User: The target is an ArnR1-like winged helix-turn-helix domain-containing protein from a Candidatus Bathyarchaeota archaeon, possibly just one domain of it: MVDGLAGKRRGRIEIMMDILDRASKGMNKTDIGYGANLNLNMVNGYLPLLMKRGLIVRVDGETGDIFRITQKGRKVLKNYREIEKIT

The starting design is a nanobody: QVQLVETGGGLVQAGGSLRLSCVASGGISSIASMGWFRQAPGKERDFVAGIIIIDDSAYYQDSVKGRFTISRDNAKNTVYLQMNSLKPEDTAVYYCKARHQGISVFGKPKSVWGRGTLVTVSS

In silico complex, binder last:
Amino acid sequence: MVDGLAGKRRGRIEIMMDILDRASKGMNKTDIGYGANLNLNMVNGYLPLLMKRGLIVRVDGETGDIFRITQKGRKVLKNYREIEKIT
Amino acid sequence: QVQLVETGGGLVQAGGSLRLSCVASGGISSIASMGWFRQAPGKERDFVAGIIIIDDSAYYQDSVKGRFTISRDNAKNTVYLQMNSLKPEDTAVYYCKARHQGISVFGKPKSVWGRGTLVTVSS
């Protein structure tokens, strides 16, 4: 169980969107985990799903591999945020 | 068996411009990203700029932002690095690199390097 806000459990979609938000700037796996409040096992489970859907890509960064959001991923994240505003 | 060939290197005065080209050939269908690295004498090979092939999203080392632009033409097999406002510290051998898309986050994605092209920026 991963808490993103004071005692609140995030759903699967919310976790995926948190990862996309971190990947907007390009981050390595460890920093994604810290930023999205996920342990390594959860990160290792979610990243392949997002990659398979074409929402993030594993690329070269300055100090090693980073994960970056694609334009498709940015669209998904934007649509999620719009829906969240009205719910 | 992807092969990468860089061209466009040379000697230029500080403040000048060069455009590097990287032509990819062979089994390129699984290439997910391409990029440029550079190696100055006595230093390790450093990342310069990258491009995501599916959507042409570009990203840069901080020291080259605003001066360098990575792009890809519609033929999809050539990546460019436009280098403006060149400085002596940009002097290096510039290498093109291509990476295949990996599904697993545990192993390194397969990658290919070009032979390099020398860029010399005189003061």
């Amino acid at each position: 169980m991963v808490d993103g806000l004071a005692g609140k459990r995030r759903g699967r979609i919310e976790i995926m969107m948190d990862i996309l938000d971190r990947a907007s700037k390009g981050m390595n796996k460890t920093d994604i985990g810290y930023g999205a409040n996920l342990n390594l096992n959860m990160v290792n489970g979610y990243l392949p799903l997002l990659m398979k859907r074409g929402l993030i890509v594993r690329v070269d960064g300055e100090t090693g591999d980073i994960f970056r959001i694609t334009q498709k991923g940015r669209k998904v994240l934007k649509n999620y945020r719009e829906i969240e505003k009205i719910t | 068996q992807v092969q990468l060939v860089e061209t466009g290197g040379g000697l230029v005065q500080a403040g000048g411009s060069l455009r590097l080209s990287c032509v990819a050939s062979g089994g390129i269908s699984s290439i997910a990203s391409m990029g440029w690295f550079r190696q100055a004498p006595g230093k390790e090979r450093d990342f310069v700029a990258g491009i995501i092939i599916i959507d042409d999203s570009a990203y840069y080392q901080d020291s080259v932002k605003g001066r360098f632009t990575i792009s890809r033409d519609n033929a999809k097999n050539t990546v460019y690095l436009q280098m403006n406002s060149l400085k002596p510290e940009d002097t290096a051998v510039y290498y093109c690199k291509a990476r295949h898309q990996g599904i697993s986050v545990f192993g390194k994605p397969k990658s290919v390097w070009g032979r390099g092209t020398l860029v010399t920026v005189s003061s």

How does it sit on the target?

Advisor: Every structure and binding effect here is computed, with nothing measured. Numbering is sequential along each chain, not by an antibody scheme.

The binder covers the target's strands and reaches the neighbouring helices. Target Asp60 forms salt bridges with CDR3 residues Lys97 and Arg99 and lies against framework residues Phe37 and Phe47. Further along CDR3, the backbone hydrogen-bonds to target Arg58, while Val105 rests on target Asn44, Leu47, Pro48 and Phe67. CDR2 meets the target from Val57 to Gln71.

User: Hypothetically, would Q101H make this binder worse at binding the target or better?

Advisor: Much worse, by prediction. Gln101 in CDR3 only grazes target Met51, Ile56, Val57 and Arg58, yet histidine leaves no reliable pose. A rigid ring may fit poorly here, though such light contacts do not explain the size of the loss.

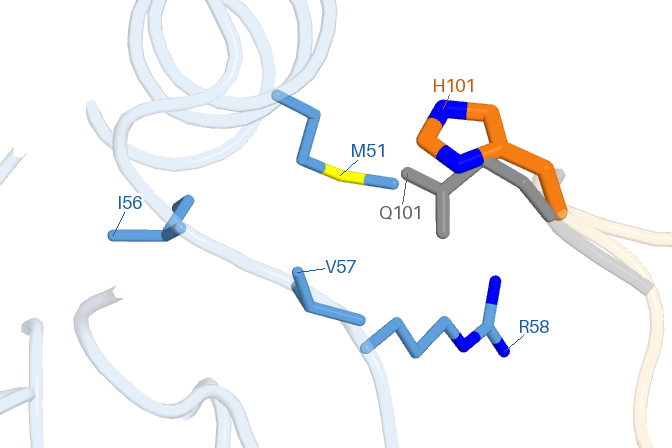
Q101H is overlaid on the incumbent's pose near target Met51, Ile56, Val57 and Arg58, with the old side chain gray, the new one orange and target residues blue. Here and below, any dashes link polar atoms that lie close in one sampled model; the text follows the consensus of the predictions, so the two can differ.

User: Does the binder bind the target better with S33Q?

Advisor: No, predicted binding is worse. Ser33 in CDR1 touches target Val59. Glutamine keeps that contact and reaches target Asp60, hydrogen-bonding to its backbone. Binder Ile52 gains contact with target Val59, but binder Asp55 loses target Thr70. The longer side chain may shift how the binder sits.

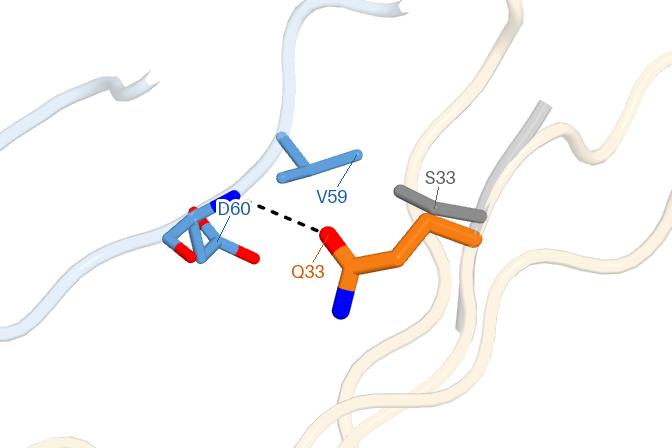
S33Q is shown beside target Val59 and Asp60.

User: With Y59F+F106I, is binding tightened or loosened?

Advisor: Greatly loosened, by the look of the model. Tyr59 in CDR2 lies on target Val59 and Arg68 and hydrogen-bonds to the backbone of target Asp60, while Phe106 in CDR3 touches target Asn44. The candidate has no dependable pose. Losing the tyrosine hydroxyl is a plausible cause, but the replacements cannot be judged separately.

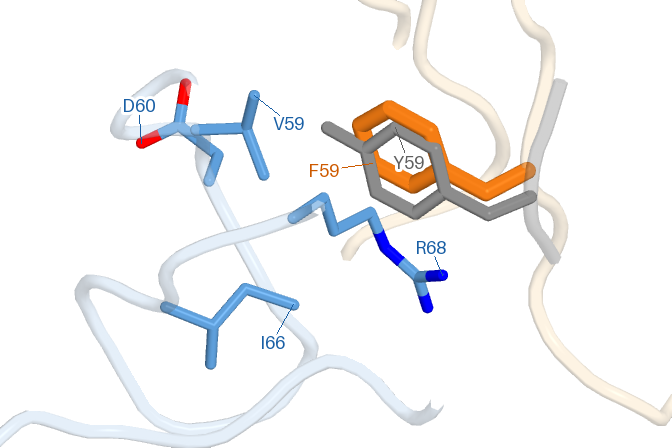
Y59F is shown with target Val59, Asp60, Ile66 and Arg68.

User: Is R99Y+Q101W likely to be harmful to binding?

Advisor: Yes, it is predicted to be very harmful. Binder Arg99 normally pairs with target Asp60 and Asp65, and Gln101 brushes the strand around target Val57. This candidate removes a positive charge, adds bulky rings and has no convincing placement. Either replacement could be responsible.

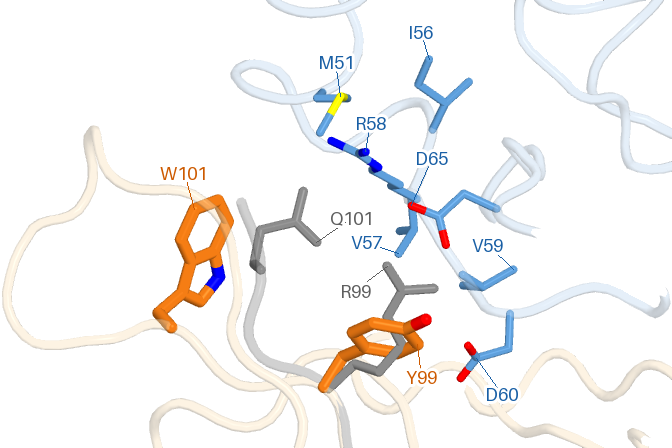
R99Y+Q101W is overlaid on the incumbent's pose near target Met51, Ile56 to Asp60, and Asp65.

User: Would S104K make binding worse or better?

Advisor: Neither, according to the prediction. Ser104 in CDR3 hydrogen-bonds to target Arg58 through its backbone, which lysine does equally well. The new side chain finds no partner, and the starting design remains the incumbent.

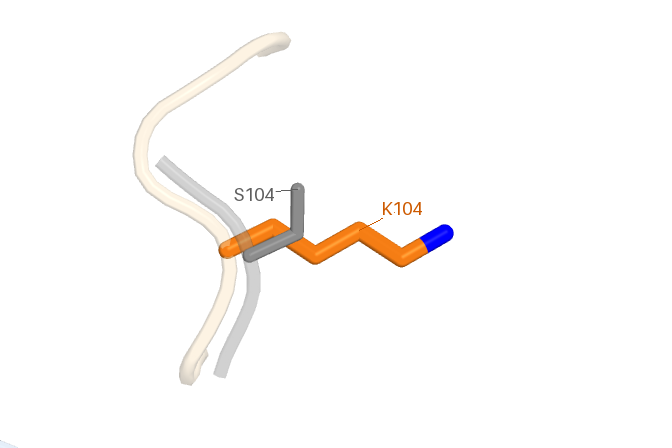
S104K is shown with no target residue close enough to draw.

User: Does the binder do better with S33Q+F106R?

Advisor: No, it is expected to bind worse. Binder Gln33 touches target Val59 as serine does, but Arg106 only skims target Asn44 and Arg58, where phenylalanine rests against Asn44. Binder Ile52 and Tyr59 gain contacts, while binder Asp62 comes near the like-charged target Glu62. S33Q is unfavorable alone, so the arginine's share is unclear.

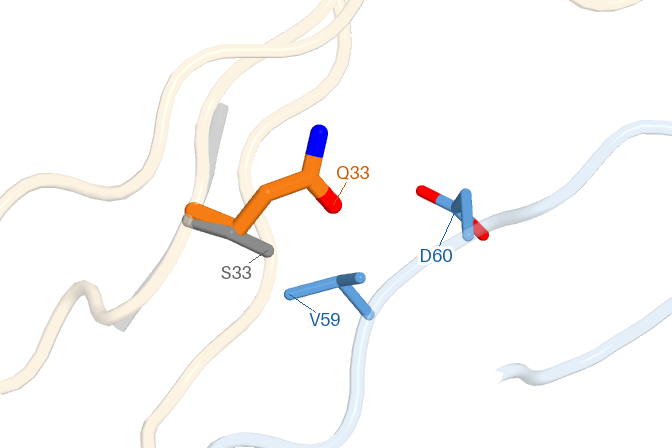
S33Q is shown next to target Val59 and Asp60.

User: With S104N, is binding tightened or loosened?

Advisor: Tightened, going by the prediction, and this becomes the incumbent. Binder Asn104 keeps the backbone hydrogen bond to target Arg58, and binder Asp55 loses contact with target Thr70. Those contacts do not explain the gain. Asparagine may suit the loop's shape better than serine or lysine.

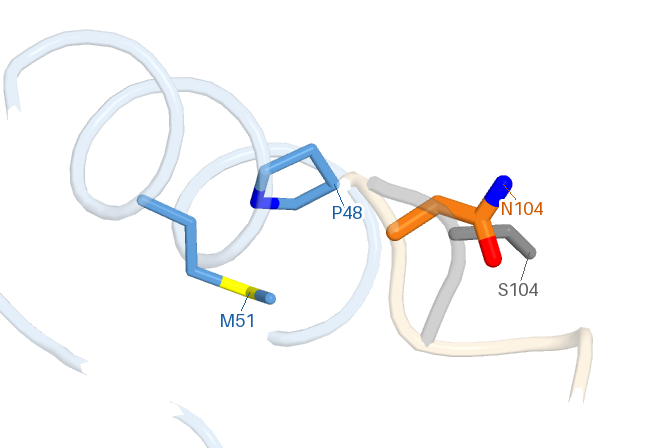
S104N is shown near target Pro48 and Met51.

User: Is R99L likely to be harmful?

Advisor: Yes, severely so in the model. Binder Arg99 lies on target Val59 and forms salt bridges with target Asp60 and Asp65. Leucine cannot pair with those acids, and no trustworthy pose emerges. Their attraction apparently outweighs any repulsion from nearby target Arg58.

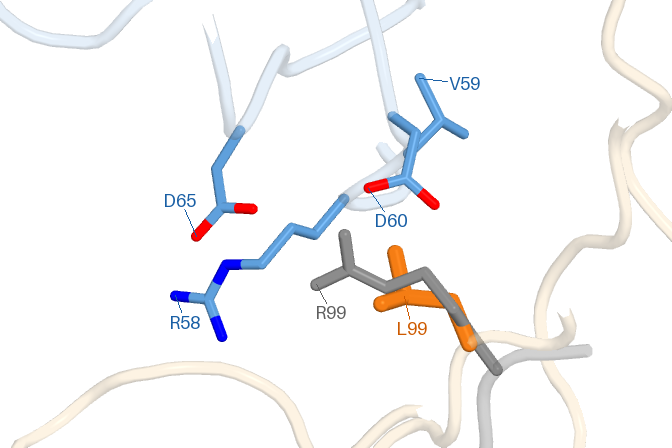
R99L is shown with target Arg58, Val59, Asp60 and Asp65.

User: Hypothetically, would A32G+I103Y make binding worse or better?

Advisor: Better, as computed, and both replacements join S104N in the incumbent. Position 32 in CDR1 has no lasting target contact as either alanine or glycine. In CDR3, Ile103 just grazes target Pro48 and Met51, whereas tyrosine settles against Met51 and Lys52. A broad ring suits methionine and the hydrocarbon stretch of lysine, although the glycine could also contribute by altering its loop.

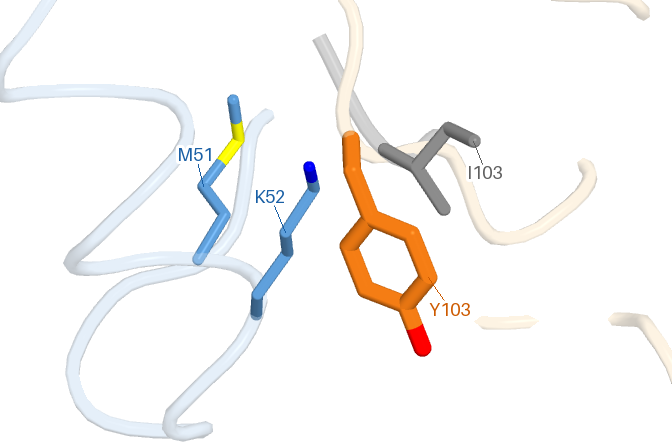
I103Y is shown against target Met51 and Lys52.

User: Does this new incumbent bind better with R99L?

Advisor: No, the prediction is again far worse. This time there is a pose, with binder Leu99 on target Arg58 and Val59 and the arginine's salt bridges gone. Binder Ser33 and His100 gain hydrogen bonds to target Arg58, and binder Ser57 to target Gln71. However, binder Phe47 loses target Asp60, Tyr103 loses Met51, and Asn104 loses its bond to Arg58. The new bonds seem a poor substitute for charge pairing.

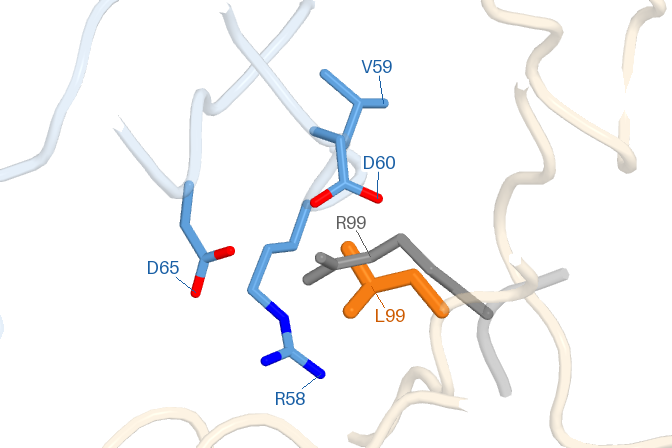
R99L is shown beside target Arg58, Val59, Asp60 and Asp65.

User: With I28T, is binding tightened or loosened?

Advisor: Seemingly neither, in the model. Position 28 in CDR1 makes no consistent target contact with either side chain, which probably explains why added polarity matters little. The incumbent keeps isoleucine.

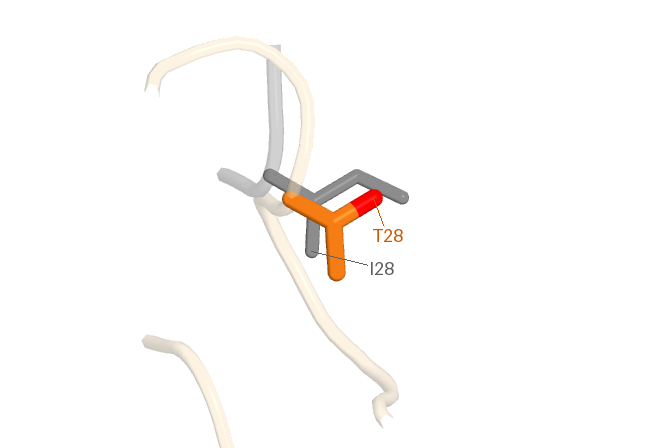
I28T is shown with no target residue near enough to draw.

User: Is D55E likely to be harmful?

Advisor: Yes, harm is predicted. Asp55 in CDR2 touches target Gln71 and hydrogen-bonds to its backbone. Glutamate preserves this and adds target Thr70, while binder Ile52 reaches target Arg68. The contacts offer no clear reason for the loss, though a longer, more flexible side chain may cost more to hold in place.

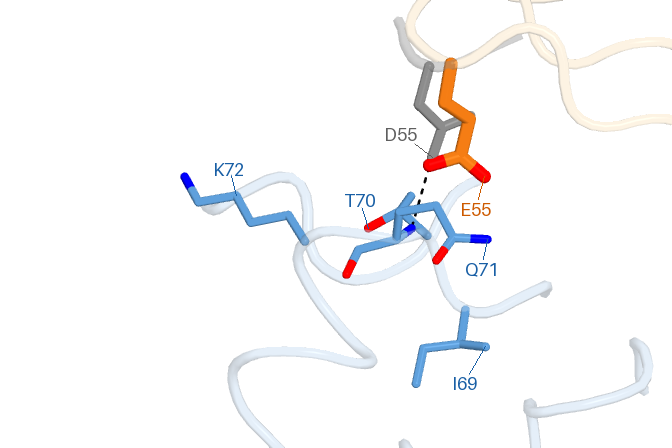
D55E is shown with target Ile69, Thr70, Gln71 and Lys72.

User: Would K108P make binding worse or better?

Advisor: Neither is predicted. Position 108 in CDR3 only brushes target Arg58, whether lysine or proline. Its charge appears dispensable and the loop seems to tolerate proline, but the replacement is not carried forward.

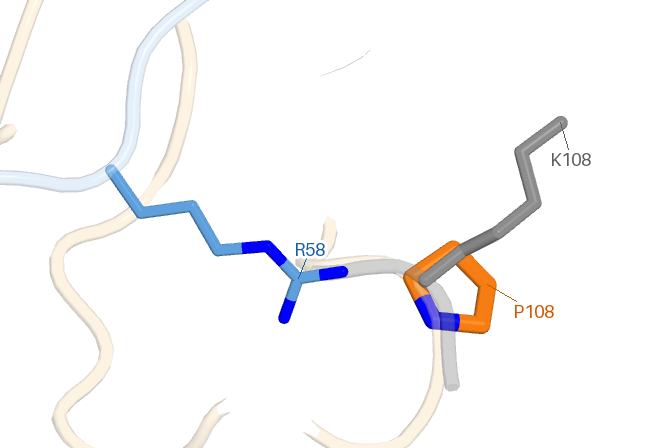
K108P is shown near target Arg58.

User: Does the binder bind the target better with G102T?

Advisor: Yes, predicted binding is better, and the incumbent takes it on. Gly102 in CDR3 grazes target Met51, while threonine lightly touches both Met51 and Arg58. Binder Phe106 also gains a backbone hydrogen bond to target Arg58. Threonine restricts the backbone more than glycine does, so it may steady the loop around that arginine.

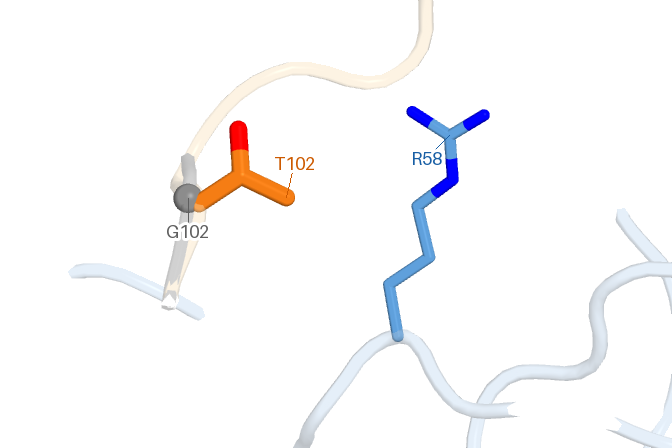
G102T is shown beside target Arg58.

User: With K108V, is binding tightened or loosened?

Advisor: Sharply loosened, by the look of the prediction. Binder Lys108 has only glancing contact with target Arg58, yet valine leaves no credible pose. Proline's neutral result on the previous incumbent argues against lost charge as the cause. Valine's branching may disturb the loop, but the contacts cannot settle that.

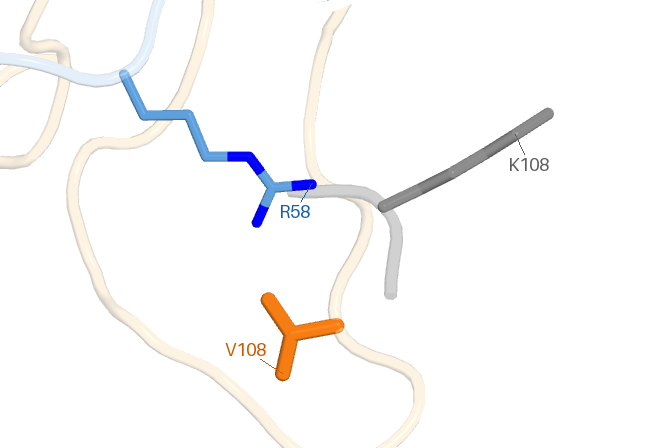
K108V is overlaid on the incumbent's pose near target Arg58.

User: Is Y59S likely to be harmful?

Advisor: Yes, the modelled harm is large. In the incumbent, binder Tyr59 spreads across target Val59, Asp60, Ile66 and Arg68 and hydrogen-bonds to the Asp60 backbone. With serine, the placement becomes uncertain. It retains a hydroxyl, but presumably lacks the reach to make that bond or cover the strands.

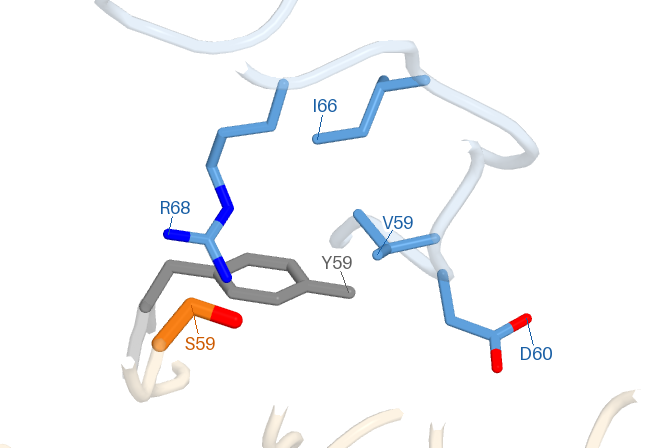
Y59S is shown with target Val59, Asp60, Ile66 and Arg68.

User: Hypothetically, would I52Y+R99Q make binding worse or better?

Advisor: Far worse, by prediction. Ile52 in CDR2 rests on target Val57, and binder Arg99 pairs with target Asp60 and Asp65. The candidate has no reliable pose. Glutamine's lack of charge fits the earlier losses at position 99, but tyrosine could also crowd target Val57, so neither takes sole blame.

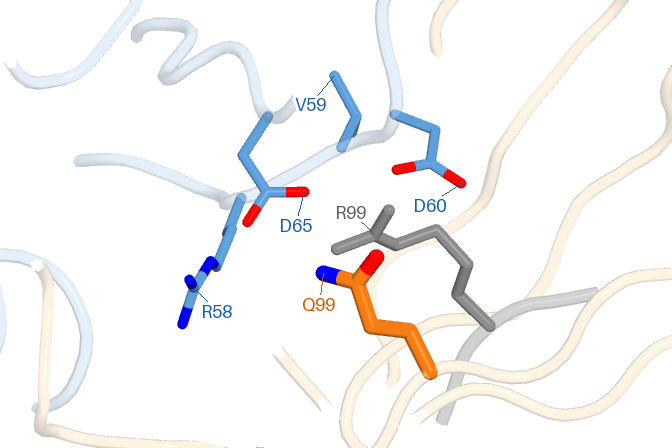
R99Q is shown with target Arg58, Val59, Asp60 and Asp65.

User: Does the binder bind better with F106R alone?

Advisor: No, it is predicted to bind much worse. Binder Arg106 still touches target Asn44 but loses Phe106's backbone hydrogen bond to target Arg58. Binder Arg99 trades packing on target Val59 for a bond to its backbone, binder Tyr59 loses target Ile66, and binder Asp62 loses its bond to target Glu62. A positive charge near target Lys29 and Arg58 may unsettle the loop and the wider interface.

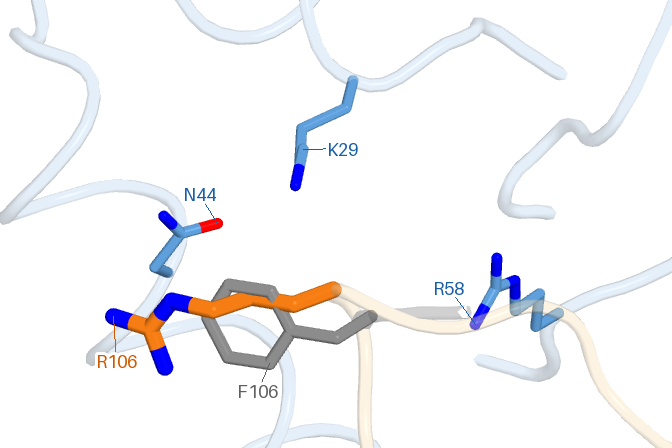
F106R is shown with target Lys29, Asn44 and Arg58.

User: Which design comes out best overall?

Advisor: The one carrying A32G+G102T+I103Y+S104N, which has a confidently modelled interface and is predicted to bind far better than the start.

Its sequence is: QVQLVETGGGLVQAGGSLRLSCVASGGISSIGSMGWFRQAPGKERDFVAGIIIIDDSAYYQDSVKGRFTISRDNAKNTVYLQMNSLKPEDTAVYYCKARHQTYNVFGKPKSVWGRGTLVTVSS

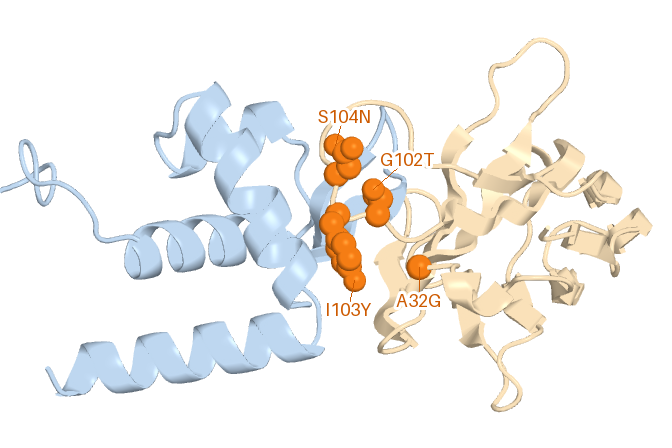
The final complex has the target in pale blue, the binder in pale orange and the side chains that differ from the start as orange spheres.

User: What does this target want from a binder?

Advisor: The predictions favor positive side chains facing target Asp60 and Asp65, above all binder Arg99, with Lys97 alongside and Phe37 and Phe47 enclosing Asp60. On the strands, they favor tyrosine at binder position 59, which offers both a ring and a far-reaching hydroxyl. Near target Gln71, the short Asp55 is preferred.

In CDR3, they favor a backbone that hydrogen-bonds to target Arg58, with threonine at 102, asparagine at 104 and phenylalanine at 106. Hydrophobic Val105, never varied, covers target Leu47, Pro48 and Phe67. Tyr103 suits target Met51 and Lys52, though its predicted benefit comes paired with Gly32.

They disfavor removing the binder's charge at 99 or its ring at 59, as well as glutamine at 33, glutamate at 55, histidine at 101, arginine at 106 and valine at 108. Extra contacts alone do not ensure better predicted binding, and even lightly touching CDR3 positions need care, probably because they shape the loop.